# A minibinder for a beta-lactamase hydrolase-like protein

Target, the phosphatase-like domain of this protein from Alphaproteobacteria: MEIRKVDDSFAVAPQIQPDDMQKLAEAGFTAVMCNRPDAEEPGQPPIEDLRAAAQAAGLSFYLVPVSGGQFPTDALQEFRRIRQETDGPLLAYCRSGTRSITMETLSNPEDLPADERIARAAVAGYDLSGLRAHLD

Starting binder, 88 residues: MKEKLKKIKKAVKKYEKNKTPENYEEGLKAINEFLDELYKGLSKKEKKNLNKLIKKHEKILKEKAKKNPEYKEAFLASMHAFLLIYVD

Predicted starting complex, target first:
């Protein structure tokens, strides 16, 4: 499991496994969000296995899937709502973490200027500077 | 796919260090080589959707460039970021 921390309240990761949920709870996370559709690629764990493992570990589990390079307004609004309403650190994952960090940057739950959002993504290891035109 | 994405990244960095027409064309070539490979794996509907997203992306940059000339030089980096997101 590869946790890519943005700050004390938010991290992203590539695809995680059901066994990772207990480790995330022990690390102090309170919520997990999946940002990829079920059955997107061979070998992807079923989302319901992740949900069941999260529940067993005492973690809230959310599903806000996006794909195809598209970020519908309702998905961004739901991502923002979950981020703002979650008490404690939340981990969002997709295939590589890229969709999850992009959702954070576009939905802007902390109401930050574009340059700060790009810098936050860079802290987690993602270069989103190419999206600058889409953030103004 | 990974190999061609690395080629795009290298070409974008090269252009950002030295913004010549030659380096820009190298970046466009790398992007087009990746798109050719990507299109082979897409359905007719997916190709149509990808084309629509690329056109939207180009339009946003063109409009931004009217007020902020730096966006004229941002196309390669912007397309690279979009493609990384698209294939995630």
């Amino acid at each position: 499991m590869e946790i890519r921390k943005v700050d004390d309240s938010f991290a992203v990761a590539p695809q995680i496994q059901p066994d990772d949920m207990q480790k995330l709870a022990e690390a102090g996370f309170t919520a997990v969000m999946c940002n990829r559709p079920d059955a997107e690629e061979p070998g992807q764990p079923p989302i319901e296995d992740l949900r069941a493992a999260a529940q067993a570990a005492g973690l809230s589990f959310y599903l806000v899937p996006v794909s195809g390079g598209q970020f519908p307004t309702d998905a961004l609004q739901e991502f923002r709502r979950i981020r703002q309403e979650t008490d404690g650190p939340l981990l969002a994952y997709c295939r590589s973490g890229t969709r999850s960090i992009t959702m954070e940057t576009l939905s802007n739950p902390e109401d930050l200027p574009a340059d700060e959002r790009i810098a936050r993504a860079a802290v987690a290891g993602y270069d989103l500077s190419g999206l600058r035109a889409h953030l103004d | 796919m990974k190999e061609k994405l690395k080629k795009i990244k290298k070409a974008v960095k090269k252009y950002e260090k030295n913004k010549t027409p030659e380096n820009y064309e190298e970046g466009l070539k790398a992007i087009n080589e990746f798109l050719d490979e990507l299109y082979k794996g897409l359905s007719k509907k997916e190709k149509k959707n990808l084309n629509k997203l690329i056109k939207k992306h180009e339009k946003i940059l063109k409009e931004k460039a009217k007020k902020n000339p730096e966006y004229k030089e941002a196309f390669l980096a912007s397309m690279h970021a979009f493609l990384l997101i698209y294939v995630d």

The binder meets the target with helices 3 and 4 and its last residue, D88. That aspartate sits against the target's S96, T98 and R99. Binder I85 packs on target F71, T102 and L131, while binder H57, I60, K64 and Y71 face the target helix carrying A133 and H134. Binder L53 and Y86 rest on the target's G68–Q70 loop.

All structures and effects here are inferred from computer predictions, not measured. Each design changes binder residues in the best sequence so far, called the reference.

## Helices 3 and 4 and the C-terminus

The pair K64→E and D88→E is predicted to fall far short of the reference. E64 still packs on target A133. D88 forms a salt bridge with target R99 and hydrogen-bonds to the S96 and R99 backbone. The longer E88 gives up that arrangement and pairs with target R95, so reach may matter as well as charge.

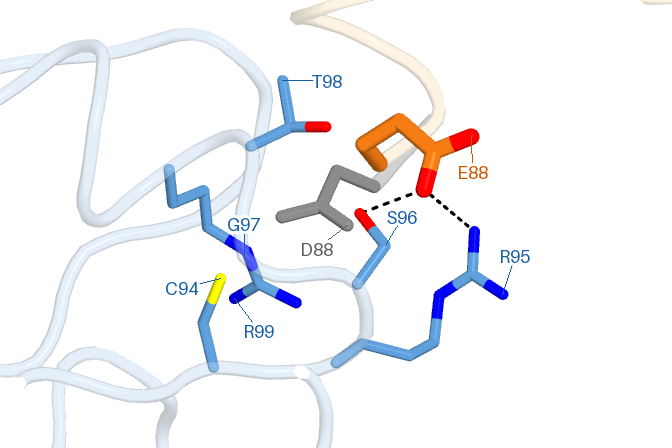
D88→E beside target R95, S96 and R99, with the old side chain gray, the new one orange and the target blue. Each close-up shows one of several predicted models, with close polar atoms joined by dashes; a bond that most other predictions lack is treated as absent in the text.

The S78→R, I85→T variant is expected to lose much of its affinity, and it has no reliable pose. S78 hydrogen-bonds to the target's G130 backbone, where arginine may be too bulky. Threonine brings a smaller, polar side chain to the mostly nonpolar patch under I85. Either could be responsible.

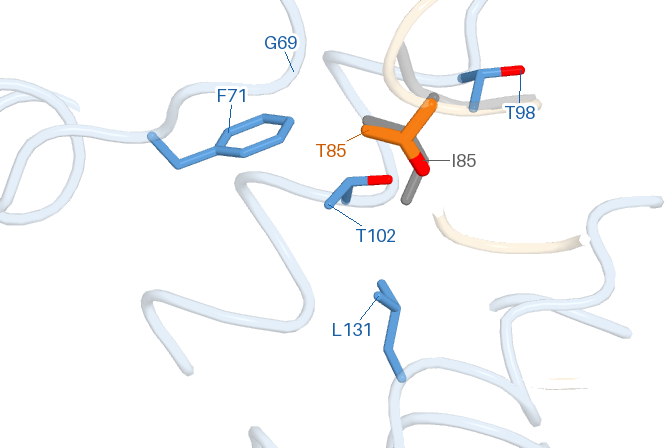
I85→T among target F71, T102 and L131.

With L53→Q and L84→D, predicted binding improves. L53 packs on target Q70, whereas Q53 hydrogen-bonds to the target's G68 backbone. Position 84 only grazes target T98, before and after. The new bond is a plausible explanation, since glutamine's amide suits exposed loop backbone, but neither change is tested alone. Both enter the reference.

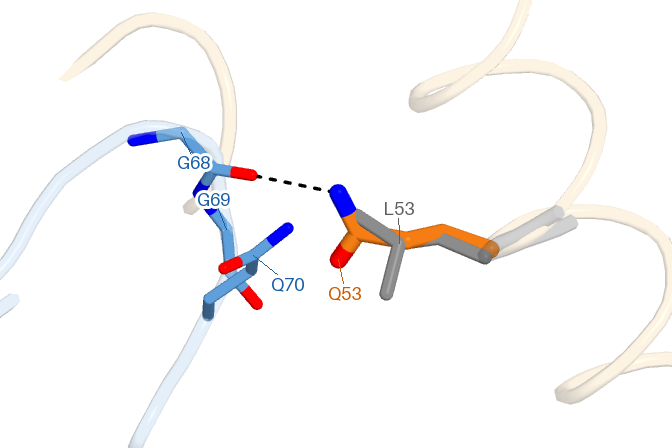
L53→Q beside target G68, G69 and Q70.

Together, N49→H and I60→A are predicted to underperform the reference badly. N49 hydrogen-bonds to target Q70, while H49 only packs there. A60 seems too short to keep isoleucine's packing on target A133 and H134. Binder K64 gains a bond to the A133 backbone, but Q53 loses its bond to target G68, and binder Y71 leaves target R132.

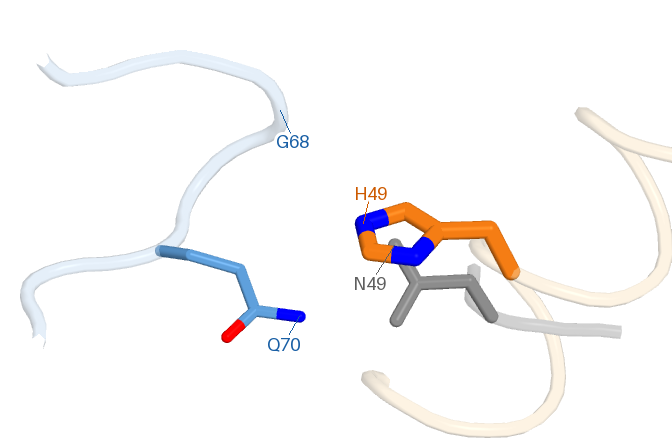
N49→H beside target G68 and Q70.

The K67→N, D88→N variant is expected to lose affinity. Position 67 has no lasting target contact either way. N88 hydrogen-bonds to target R95 and S96 but, being neutral, cannot form the salt bridge with R99, a likely cost. Binder V87 gains a backbone bond to R95, while I60 loses target A133 and Y71 loses its bond to target D136.

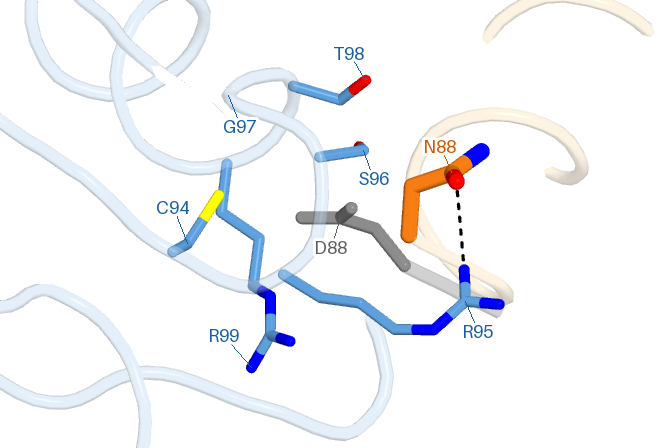
D88→N beside target R95, S96 and R99.

## Around the target's G130–H134 helix

With K2→Y and Y71→W, modelled binding weakens. Y2 replaces a repulsive positive charge near target R95 with a hydrogen bond, which looks helpful. W71 keeps tyrosine's packing on target R132 and A133 but loses the bond to D136. That loss or the larger ring may outweigh any gain.

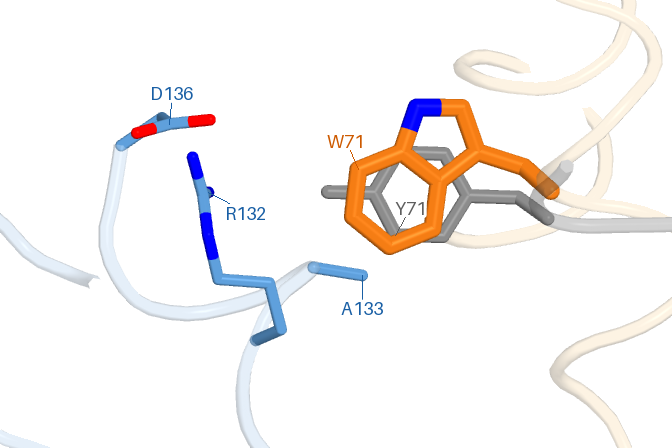
Y71→W beside target R132, A133 and D136.

The combination I60→Q and K64→I ranks far below the reference in prediction, with no trustworthy placement. Both original residues pack on target A133, and I60 also on H134. Since the design carrying A60 also fares badly, position 60 may need a substantial nonpolar side chain.

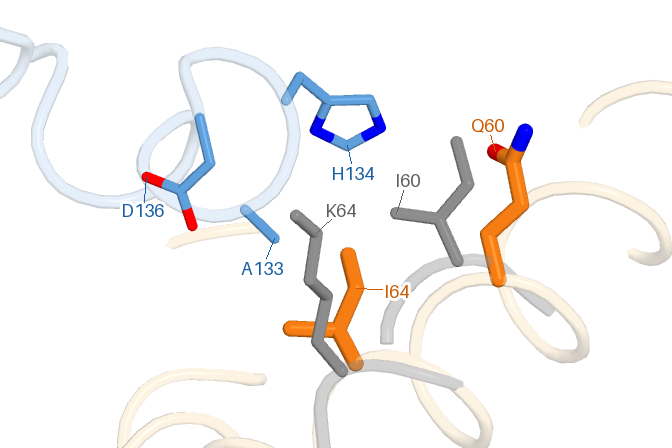
I60→Q and K64→I, overlaid on the reference pose, near target A133, H134 and D136.

The H57→I, Y86→M variant is predicted to lose a great deal of affinity, and its pose is uncertain. H57 both packs on and hydrogen-bonds to target H134, and isoleucine's side chain cannot make that bond. Methionine also removes the flat ring that Y86 lays on target G68.

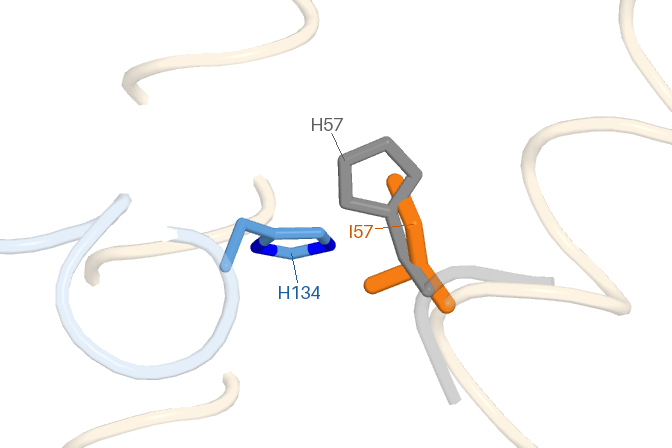
H57→I, overlaid on the reference pose, beside target H134.

With N49→D and A77→W, computed binding declines. A77 hardly reaches target G130, whereas W77 packs on S129 and G130 and hydrogen-bonds to S129. D49, however, loses asparagine's bond to target Q70. Histidine loses it too, so the amide may be valuable. Added contacts evidently do not guarantee a better design.

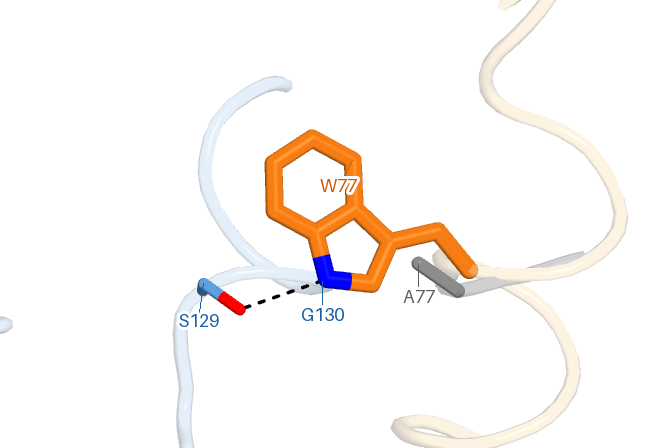
A77→W beside target S129 and G130.

The pair H57→Y and Y86→F is predicted to trail the reference by a wide margin, again without a dependable pose. Keeping both positions aromatic is not enough. Histidine's particular size and bonding geometry may suit target H134, or Y86 may need its hydroxyl. These positions only ever change together, so the explanations cannot be separated.

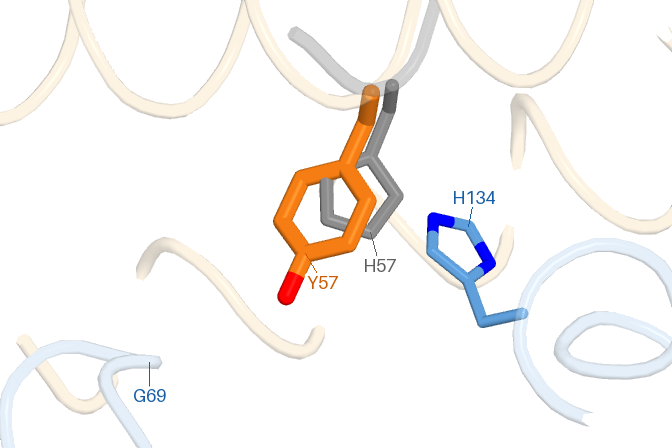
H57→Y, overlaid on the reference pose, with target G69 and H134.

## Helix 4 and the periphery

The I85→M, D88→Q variant is expected to suffer a large affinity loss and cannot be placed with confidence. Methionine is nonpolar but lacks isoleucine's branched shape against target F71, T102 and L131. Glutamine is both longer than aspartate and uncharged, probably a poor match for target S96 and R99.

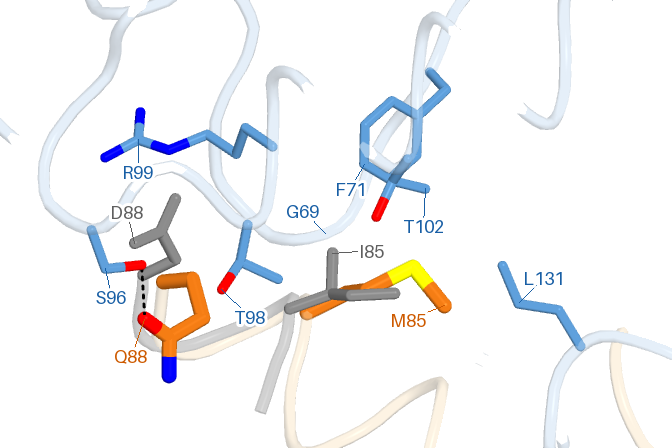
I85→M and D88→Q with target F71, S96, R99, T102 and L131.

With Y71→F and F82→W, predicted binding weakens. F71 on the binder still packs on target R132 and A133 but has no hydroxyl for D136. W82 hydrogen-bonds to the backbone of target G69, which F82 scarcely meets, while binder I60 loses target A133. As with W71, the missing D136 bond may contribute.

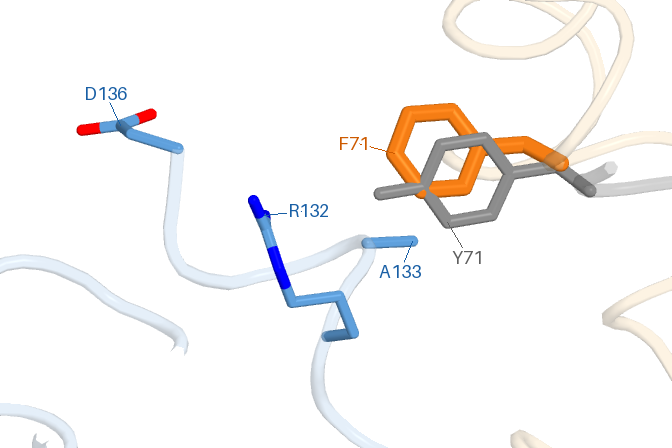
Y71→F beside target R132, A133 and D136.

Together, A81→V and D84→V are predicted to outperform the reference. V81 packs on target G130 and L131 as alanine does, perhaps filling the space more fully. V84, like D84, only brushes target T98, so the contacts do not explain the gain. Binder Y71 loses its bond to target D136, suggesting that bond is dispensable. Both valines join Q53 in the reference.

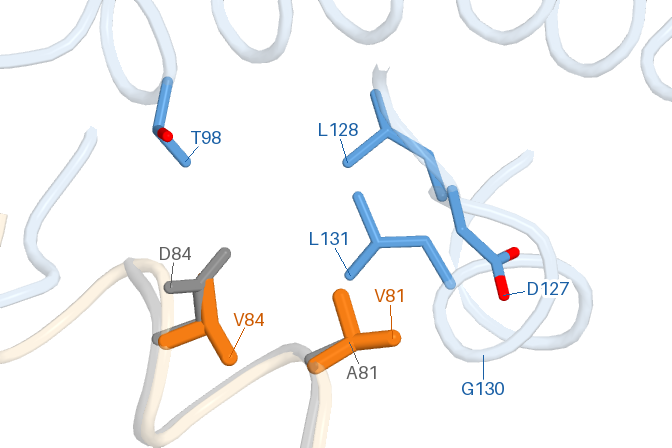
A81→V and D84→V with target T98, G130 and L131.

The I85→S, Y86→L variant is expected to bind far more weakly, and no convincing pose emerges. Serine offers little nonpolar surface to target F71, T102 and L131, and leucine removes the ring from target G68. With the T85 and M85 designs, this suggests that the patch prefers isoleucine's size and shape.

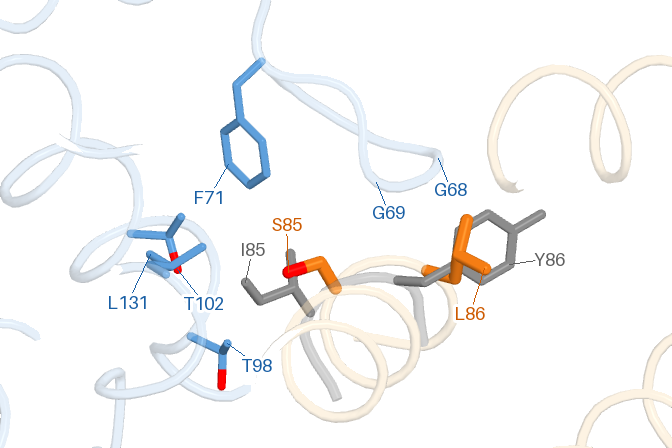
I85→S and Y86→L with target G68, F71, T102 and L131.

With G41→T and D88→N, modelled binding drops. Neither residue at position 41 holds a target contact. N88 keeps a hydrogen bond to target S96 but again loses the R99 salt bridge, and binder I60 again loses target A133. A similar result with a different noncontacting partner points to D88→N as the likely cause.

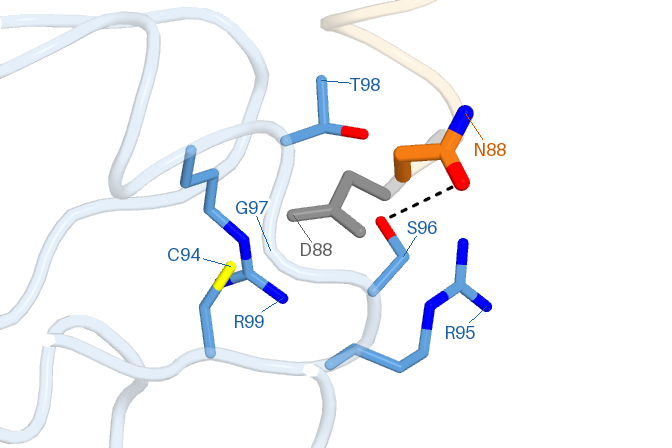
D88→N beside target S96, T98 and R99.

The pair K6→E and K13→E is predicted to roughly match the reference, which stays unchanged. Both positions lie on helix 1 and make no sustained target contact before or after, which probably explains why reversing their charges matters little.

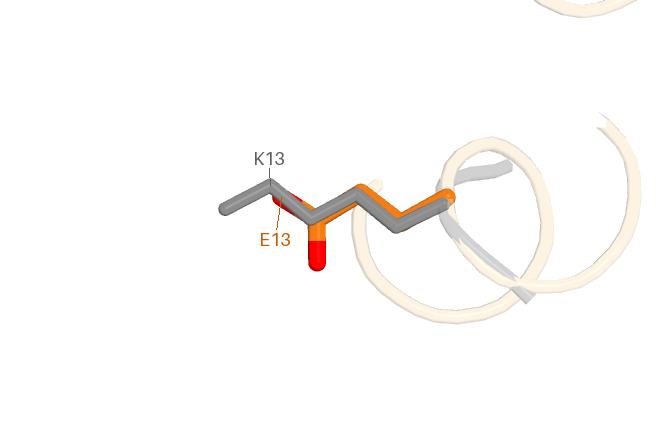
K13→E, with no target residue near enough to draw.

## The whole interface

The best design carries L53→Q, A81→V and L84→V relative to the start. It is predicted to bind better, with a confidently modelled interface.

Its sequence: MKEKLKKIKKAVKKYEKNKTPENYEEGLKAINEFLDELYKGLSKKEKKNLNKQIKKHEKILKEKAKKNPEYKEAFLASMHVFLVIYVD

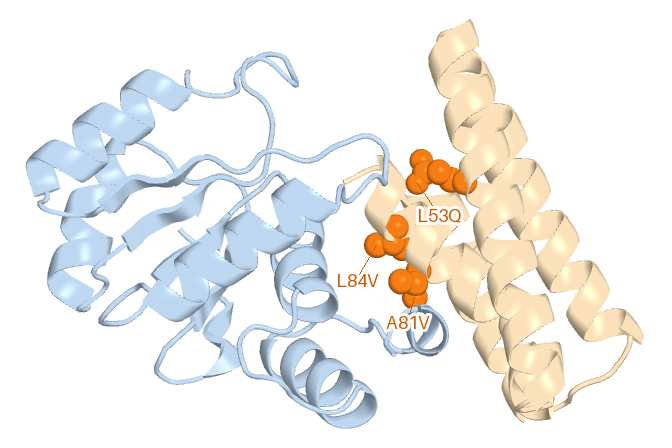
The final complex, with the target pale blue, the binder pale orange and the changed side chains as orange spheres.

Because changes come in pairs, preferences at single positions remain inferences. The predictions favor a short, negative aspartate at binder position 88 for target S96 and R99, and a branched, nonpolar isoleucine at 85 for target F71, T102 and L131. Along the target's G130–H134 helix, they favor binder V81, I60 and H57, with K64 and Y71 retained. At the target's G68–Q70 loop, they favor hydrogen-bonding amides at binder positions 49 and 53 and the ring of Y86. Binder position 84 accepts valine, and positions 6 and 13 tolerate charge reversal.

The predictions argue against lengthening or neutralizing D88, replacing I85, H57 or Y86, making I60 small or polar, and trading established contacts for new ones from bulky aromatics.